# Editing a nanobody against LSm6

The target is the U6 snRNA-associated Sm-like protein LSm6, from Dikarya.

Target sequence: MSDPSKFLSGIRGERVVVKLHSGIEYKGRLQSIDSFMNIVLHDSSEHINNNLTHKYNDMFIRGNNVLYISAD

Starting nanobody, numbered sequentially along the chain: QVQLQESGGGLVQAGDSLRLSCAASGRISSKYIMGWFRQAPGKEREFVAASGSRTVYDDSVKGRFTISRNNAKNTVYLQMNSLKPEDTAVYYCVAGVKGPIYVGPDFEKGLYWGQGTQVTVSS

Folding the sequences together gives this model.
């Protein structure tokens, strides 16, 4: 099966929404993504039920928690 | 809705060059990734190249293929040089990321796909 991380590397530097299986959303600037879908965001924020709950500088997201990624 | 139309495929000899084109109809934001996948007979679809804010190539084509993009025309190109028989495949144009791109088996459902153009490289 094709490696989605290589395709998605084409938008590094863009703002994205990372939705987790838990329902939490992280918004931030995509810094890196690896073949296990581990993601680093810069200038990021946590959103729960569409409410901003926290802001971060850099954030690491484990790939197995990721449901989807989309443009912000 | 986005529709993608590939062109430029054909039969060539090893060492030749081809240029593939893919025009998108519909509104495409500058945030869209456009790119190429390919599928050889009996094999899984594989990533070739993508153009977004960055350009990414699969290692098997790096140095031989060049992706470029004309955002004003919503068109992506794949210049394929030094073609090898191993490059024989149907080449699919793809576009993402207005909607969600799911991790795992639904990855392909989050992308817009063209119908494909055949590239055949004889030895």

All structures and binding effects here are computed predictions, with no experimental measurements behind them.

1. The first mutant carries the nanobody edits A50L, P100R and V103S. In the starting baseline, A50 lies against target F7 and P100 against target Y68, while V103 touches target M37 and V66 and pairs backbones with L67. The computed result is weaker binding. No reliable pose emerges, so crowding at F7 and loss of a nonpolar valine contact are only possible causes.

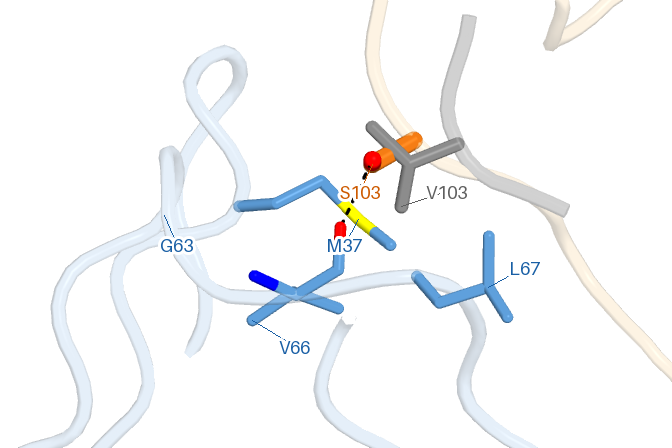
V103S near target M37, V66 and L67, with the old side chain gray, the new one orange and target residues blue. Each close-up shows one of several predicted models, with close polar atoms joined by dashes; the description keeps to bonds found in a majority of the models.

2. D58W replaces a salt bridge partner of target K6, and V103F enlarges the valine beside target M37 and V66. According to the prediction, the pair makes the binder far worse at holding the target. The complex cannot be placed with confidence, but lost charge pairing or excess bulk could be responsible.

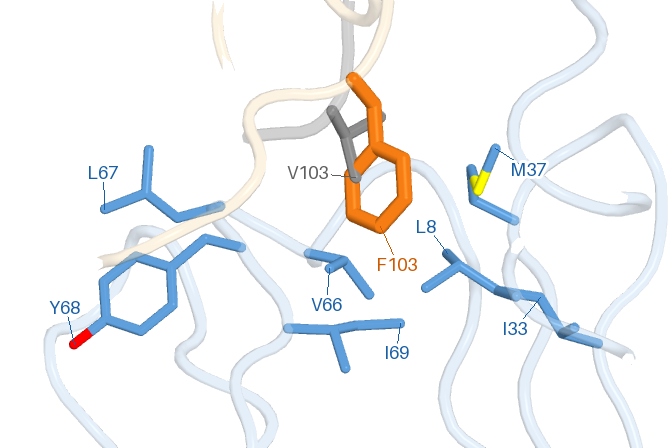
V103F among target L8, M37, V66 and I69.

3. R54L changes a CDR2 arginine that touches target G10 and the like-charged R12; E108L changes a CDR3 residue grazing target S2. Predicted binding is about steady, and the baseline stays. L54 keeps the packing and the backbone hydrogen bond to target G10, suggesting that the charge repulsion costs little. L108 remains peripheral.

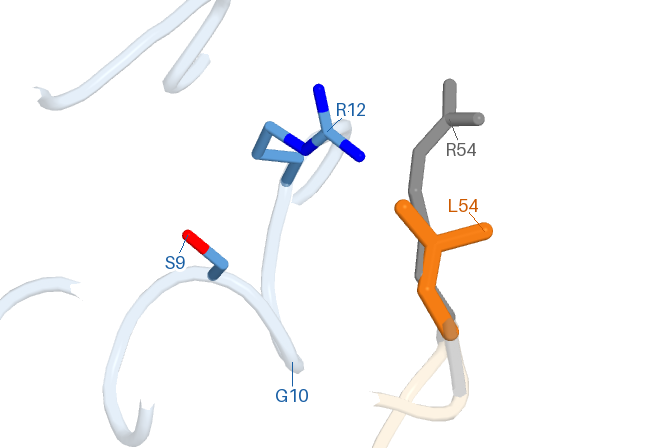
R54L beside target S9, G10 and R12.

4. I33L alters a CDR1 contact with target helix residues F7 and I11. In CDR3, P100L alters the contact with target Y68, and F107W those with target P4 and F7. The predicted affinity far exceeds that of the baseline, and all three edits carry forward. L33 additionally reaches target L8 and G10, L100 stays on Y68, and W107 covers target S2, D3 and P4. Broader packing probably helps, though no single edit can be credited.

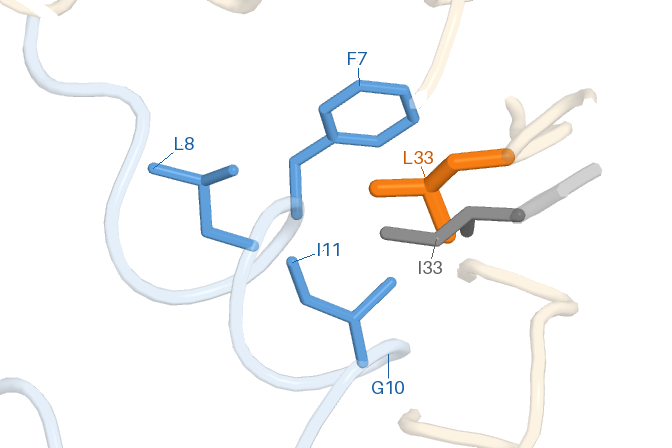
I33L against target F7, L8, G10 and I11.

5. Next come S53I, V103R and L111M. S53 hydrogen-bonds to target G10 and E14, V103 now sits among target P4, M37, V66, L67 and I69, and L111 touches target F7. Once these edits are made, the binder is expected to grip more loosely than the baseline. M111 keeps its contact, but I53 loses serine's side-chain hydrogen bonds, and R103 only skims target N64 and V66, without the L67 backbone bond. A charge probably suits this nonpolar patch poorly.

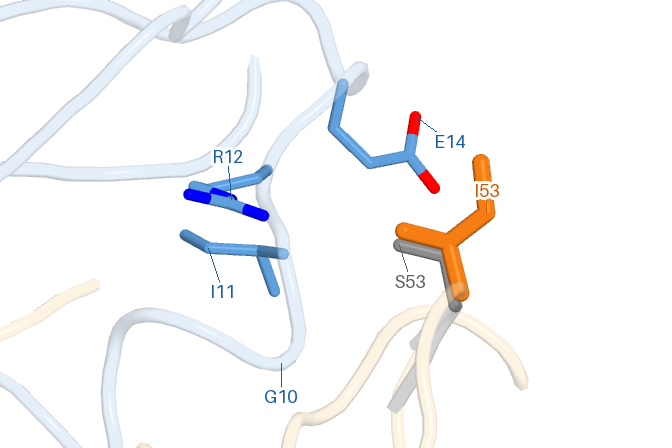
S53I beside target G10, I11 and E14.

6. G99L, Y102F and L111G all fall in CDR3. The G99 backbone bonds to target S70, Y102 rests on target L67 and Y68, and L111 on target F7. The calculation gives weaker binding. L99 and F102 make only glancing contact, and G111 has no stable partner, so the cost may come from several small losses together.

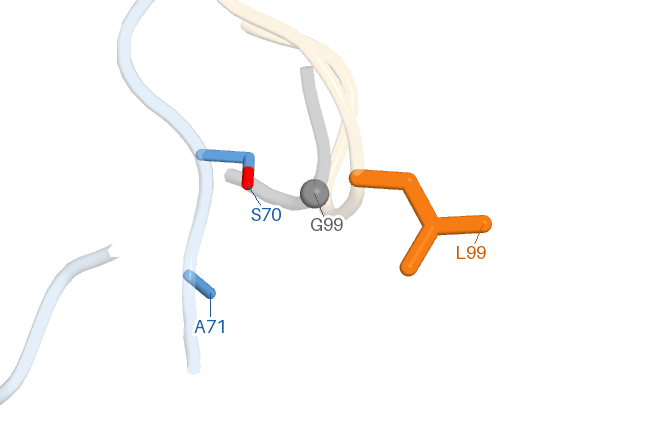
G99L near target S70 and A71.

7. This mutant combines G99S, I101M and V103L. G99 bonds to target S70, I101 touches target L8 and pairs backbones with I69, and V103 fills the patch around target M37. According to the prediction, the binder becomes better at holding the target, making this the new baseline. M101 keeps the backbone bond and reaches target I11, S70 and A71, while S99 and L103 make little contact. The loop appears to shift: Y102 now fills the nonpolar patch, and G104 pairs with target L67. The gain may come from this rearrangement as a whole.

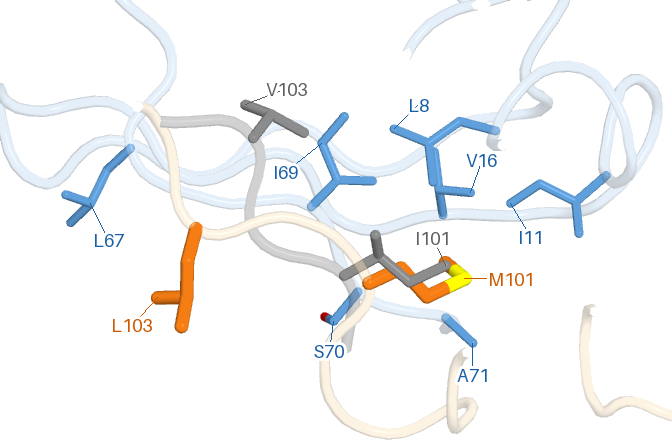
V103L and I101M near target I11, L67, I69 and A71, with the old binder laid onto the new pose.

8. L33I and W107F restore starting residues, alongside L100V. L33 lies on the target helix, L100 on target Y68, and W107 on target D3 and P4. Modelled binding is far lower, with no dependable pose. This supports the value of the trio from mutant 4, again without separating its members.

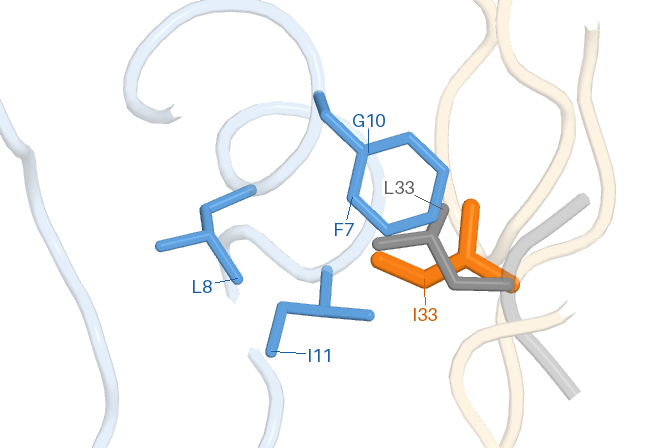
L33I against target F7, L8, G10 and I11.

9. K98F, M101D and Y102D alter the stretch along the target's last strand. K98 pairs backbones with target A71, and M101 and Y102 with target I69, the latter two also packing against nonpolar side chains. The predicted affinity trails the baseline's by a wide margin. The pose is uncertain, but burying two carboxylates on a greasy surface would probably be costly.

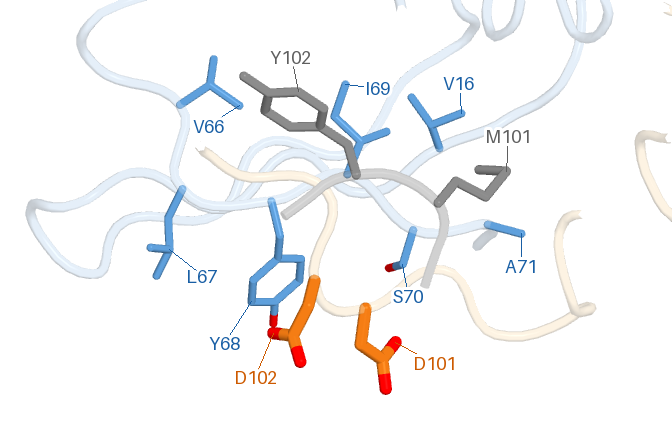
Y102D and M101D near target V66, I69 and A71, with the mutant laid onto the earlier design's pose.

10. The edits here are V56L, K98T and G104F. V56 touches target S9, while K98 and G104 pair backbones with target A71 and L67 respectively. With these changes, the binder is expected to grip far more loosely than the baseline. F104 packs into the patch around target M37, yet T98 and M101 lack their backbone bonds and L100 leaves target Y68. The new packing seemingly cannot repay the disrupted strand pairing.

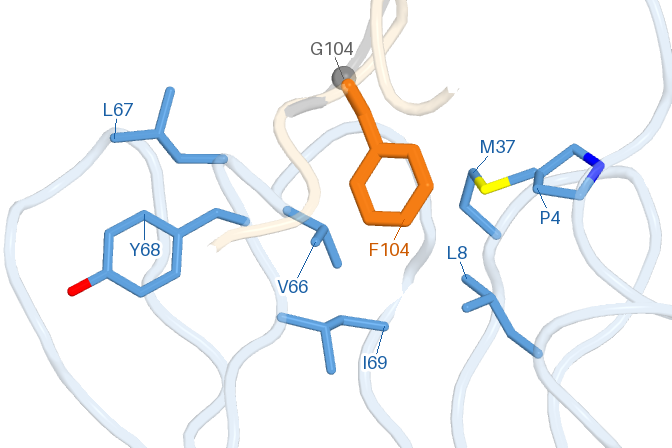
G104F among target P4, L8, M37, V66 and I69.

11. L33S, L100W and Y102R change the residues on the target helix, target Y68 and the nonpolar patch, respectively. Computed binding is much weaker. S33 retains only target F7, W100 stays on Y68, and R102 leaves the patch to hydrogen-bond with Y68. Losing two areas of hydrophobic packing probably outweighs the added bonds.

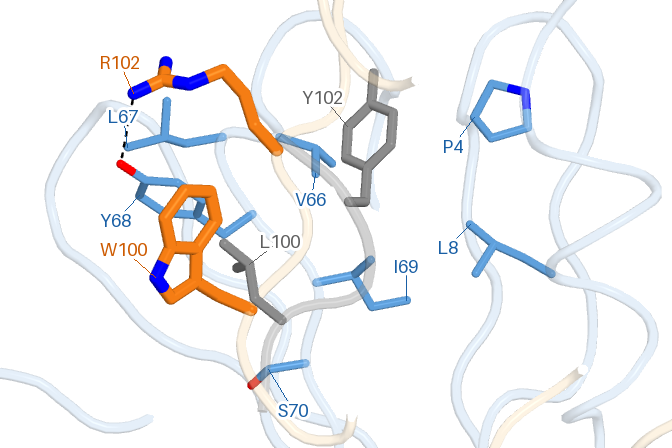
Y102R and L100W near target V66, Y68 and I69.

12. Y102R is now paired with S99H and L100F. In the baseline, Y102 fills the patch, S99 grazes target S70, and L100 touches target Y68. The prediction makes this binder far worse at holding the target. F100 keeps its contact, while H99 and R102 hardly engage. With L33 intact this time, suspicion falls on losing the tyrosine, though both mutants also put an aromatic ring at position 100.

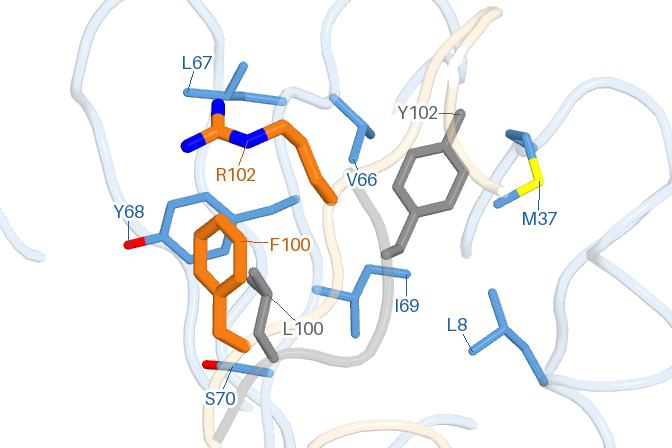
Y102R and L100F near target M37, L67, Y68 and I69.

13. G35R and G96A add side chains to two glycines that lie just within reach of target F7. Predicted binding is far lower, and no trustworthy pose is found. The glycines may leave room for the F7 ring, which either edit could obstruct.

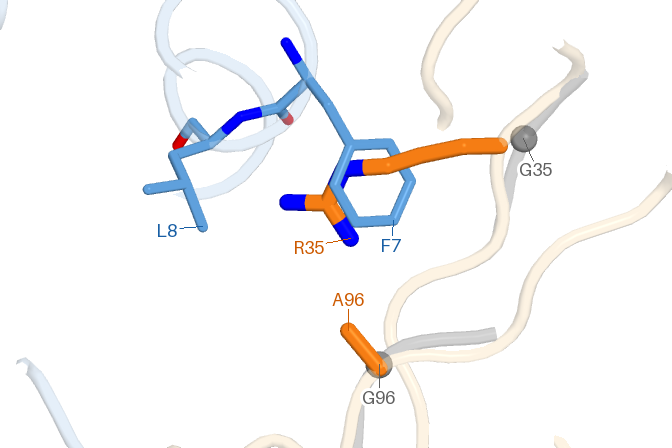
G35R and G96A near target F7 and L8, with the mutant laid onto the earlier design's pose.

14. This mutant carries V56D, K98W and W107L. V56 touches target S9, K98 bonds to target A71, and W107 covers target D3 and P4. Its modelled affinity falls far short of the baseline's. D56 gains a hydrogen bond to target S9, W98 adds packing around target I11 and V16, and L107 trades target D3 for L8. These contacts do not explain so large a loss.

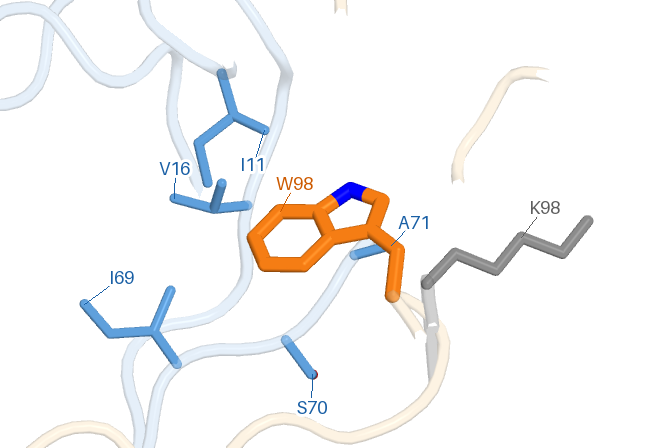
K98W beside target I11, V16, S70 and A71.

15. G35V, S99T and L100F alter light contacts with target F7 and S70 and a fuller one with target Y68. Once they are made, the binder is predicted to grip much more loosely than the baseline. No convincing pose results. As in mutant 13, a side chain at position 35 may crowd target F7.

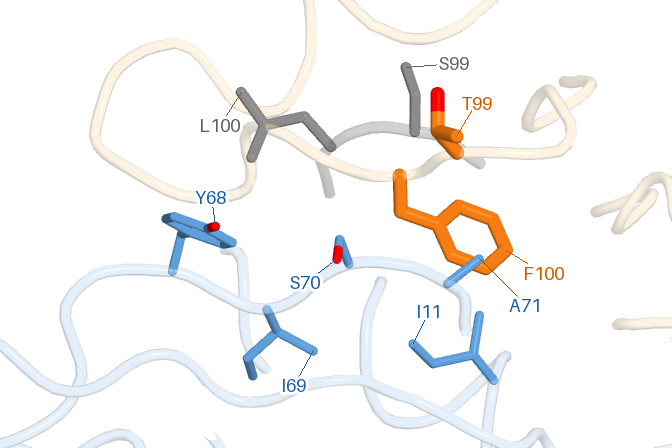
L100F and S99T near target Y68, S70 and A71.

16. S53R replaces the serine bonded to target G10 and E14, and G104A adds a methyl group to the glycine paired with target L67. Computed binding is tighter, and both edits are kept. R53 retains the G10 backbone bond and lies along target G13 and E14, while A104 keeps its bond and adds packing on L67. Unlike the earlier isoleucine, arginine may complement the acidic E14, though no salt bridge is seen. Alanine may fit where phenylalanine disturbed the loop.

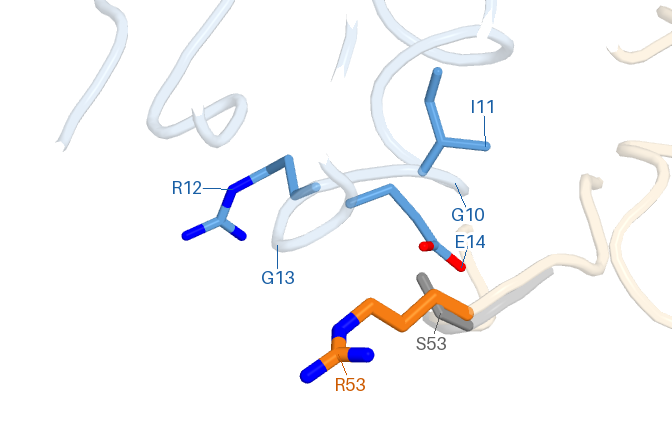
S53R beside target G10, G13 and E14.

The best design carries I33L, S53R, G99S, P100L, I101M, V103L, G104A and F107W. It has a confidently modelled interface and is predicted to bind far better than the start.

Final sequence: QVQLQESGGGLVQAGDSLRLSCAASGRISSKYLMGWFRQAPGKEREFVAASGRRTVYDDSVKGRFTISRNNAKNTVYLQMNSLKPEDTAVYYCVAGVKSLMYLAPDWEKGLYWGQGTQVTVSS

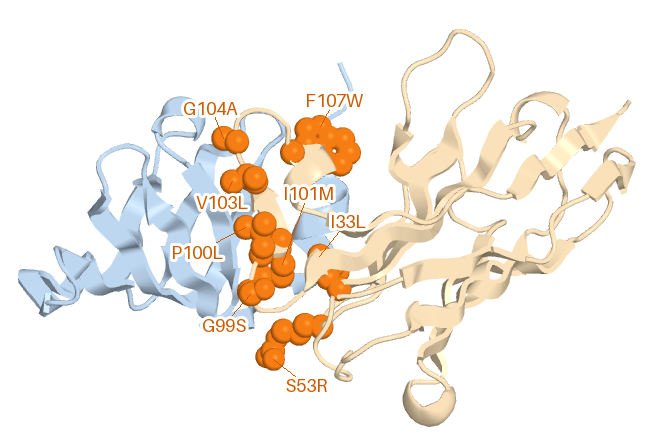
The final complex, with the target pale blue, the binder pale orange and side chains that differ from the start as orange spheres.

The predictions favor a binder that surrounds target F7 with nonpolar side chains, here L33, F37, F47, A50, V94 and L111, while keeping glycines at 35 and 96. Around this core, D58 pairs with target K6, R53 lies by target E14, and W107 covers the target's N-terminal residues.

They also favor a CDR3 that pairs backbones with target L67, I69 and A71. In the best design this goes with leucine at 100, methionine at 101, tyrosine at 102 in the nonpolar patch, and a small residue at 104. Mutants with charges at 101 to 103, added bulk at 35, a large ring at 104 or smaller replacements for W107 all fare worse in the models. Because every edit was tested alongside others, these preferences are best supported as combinations.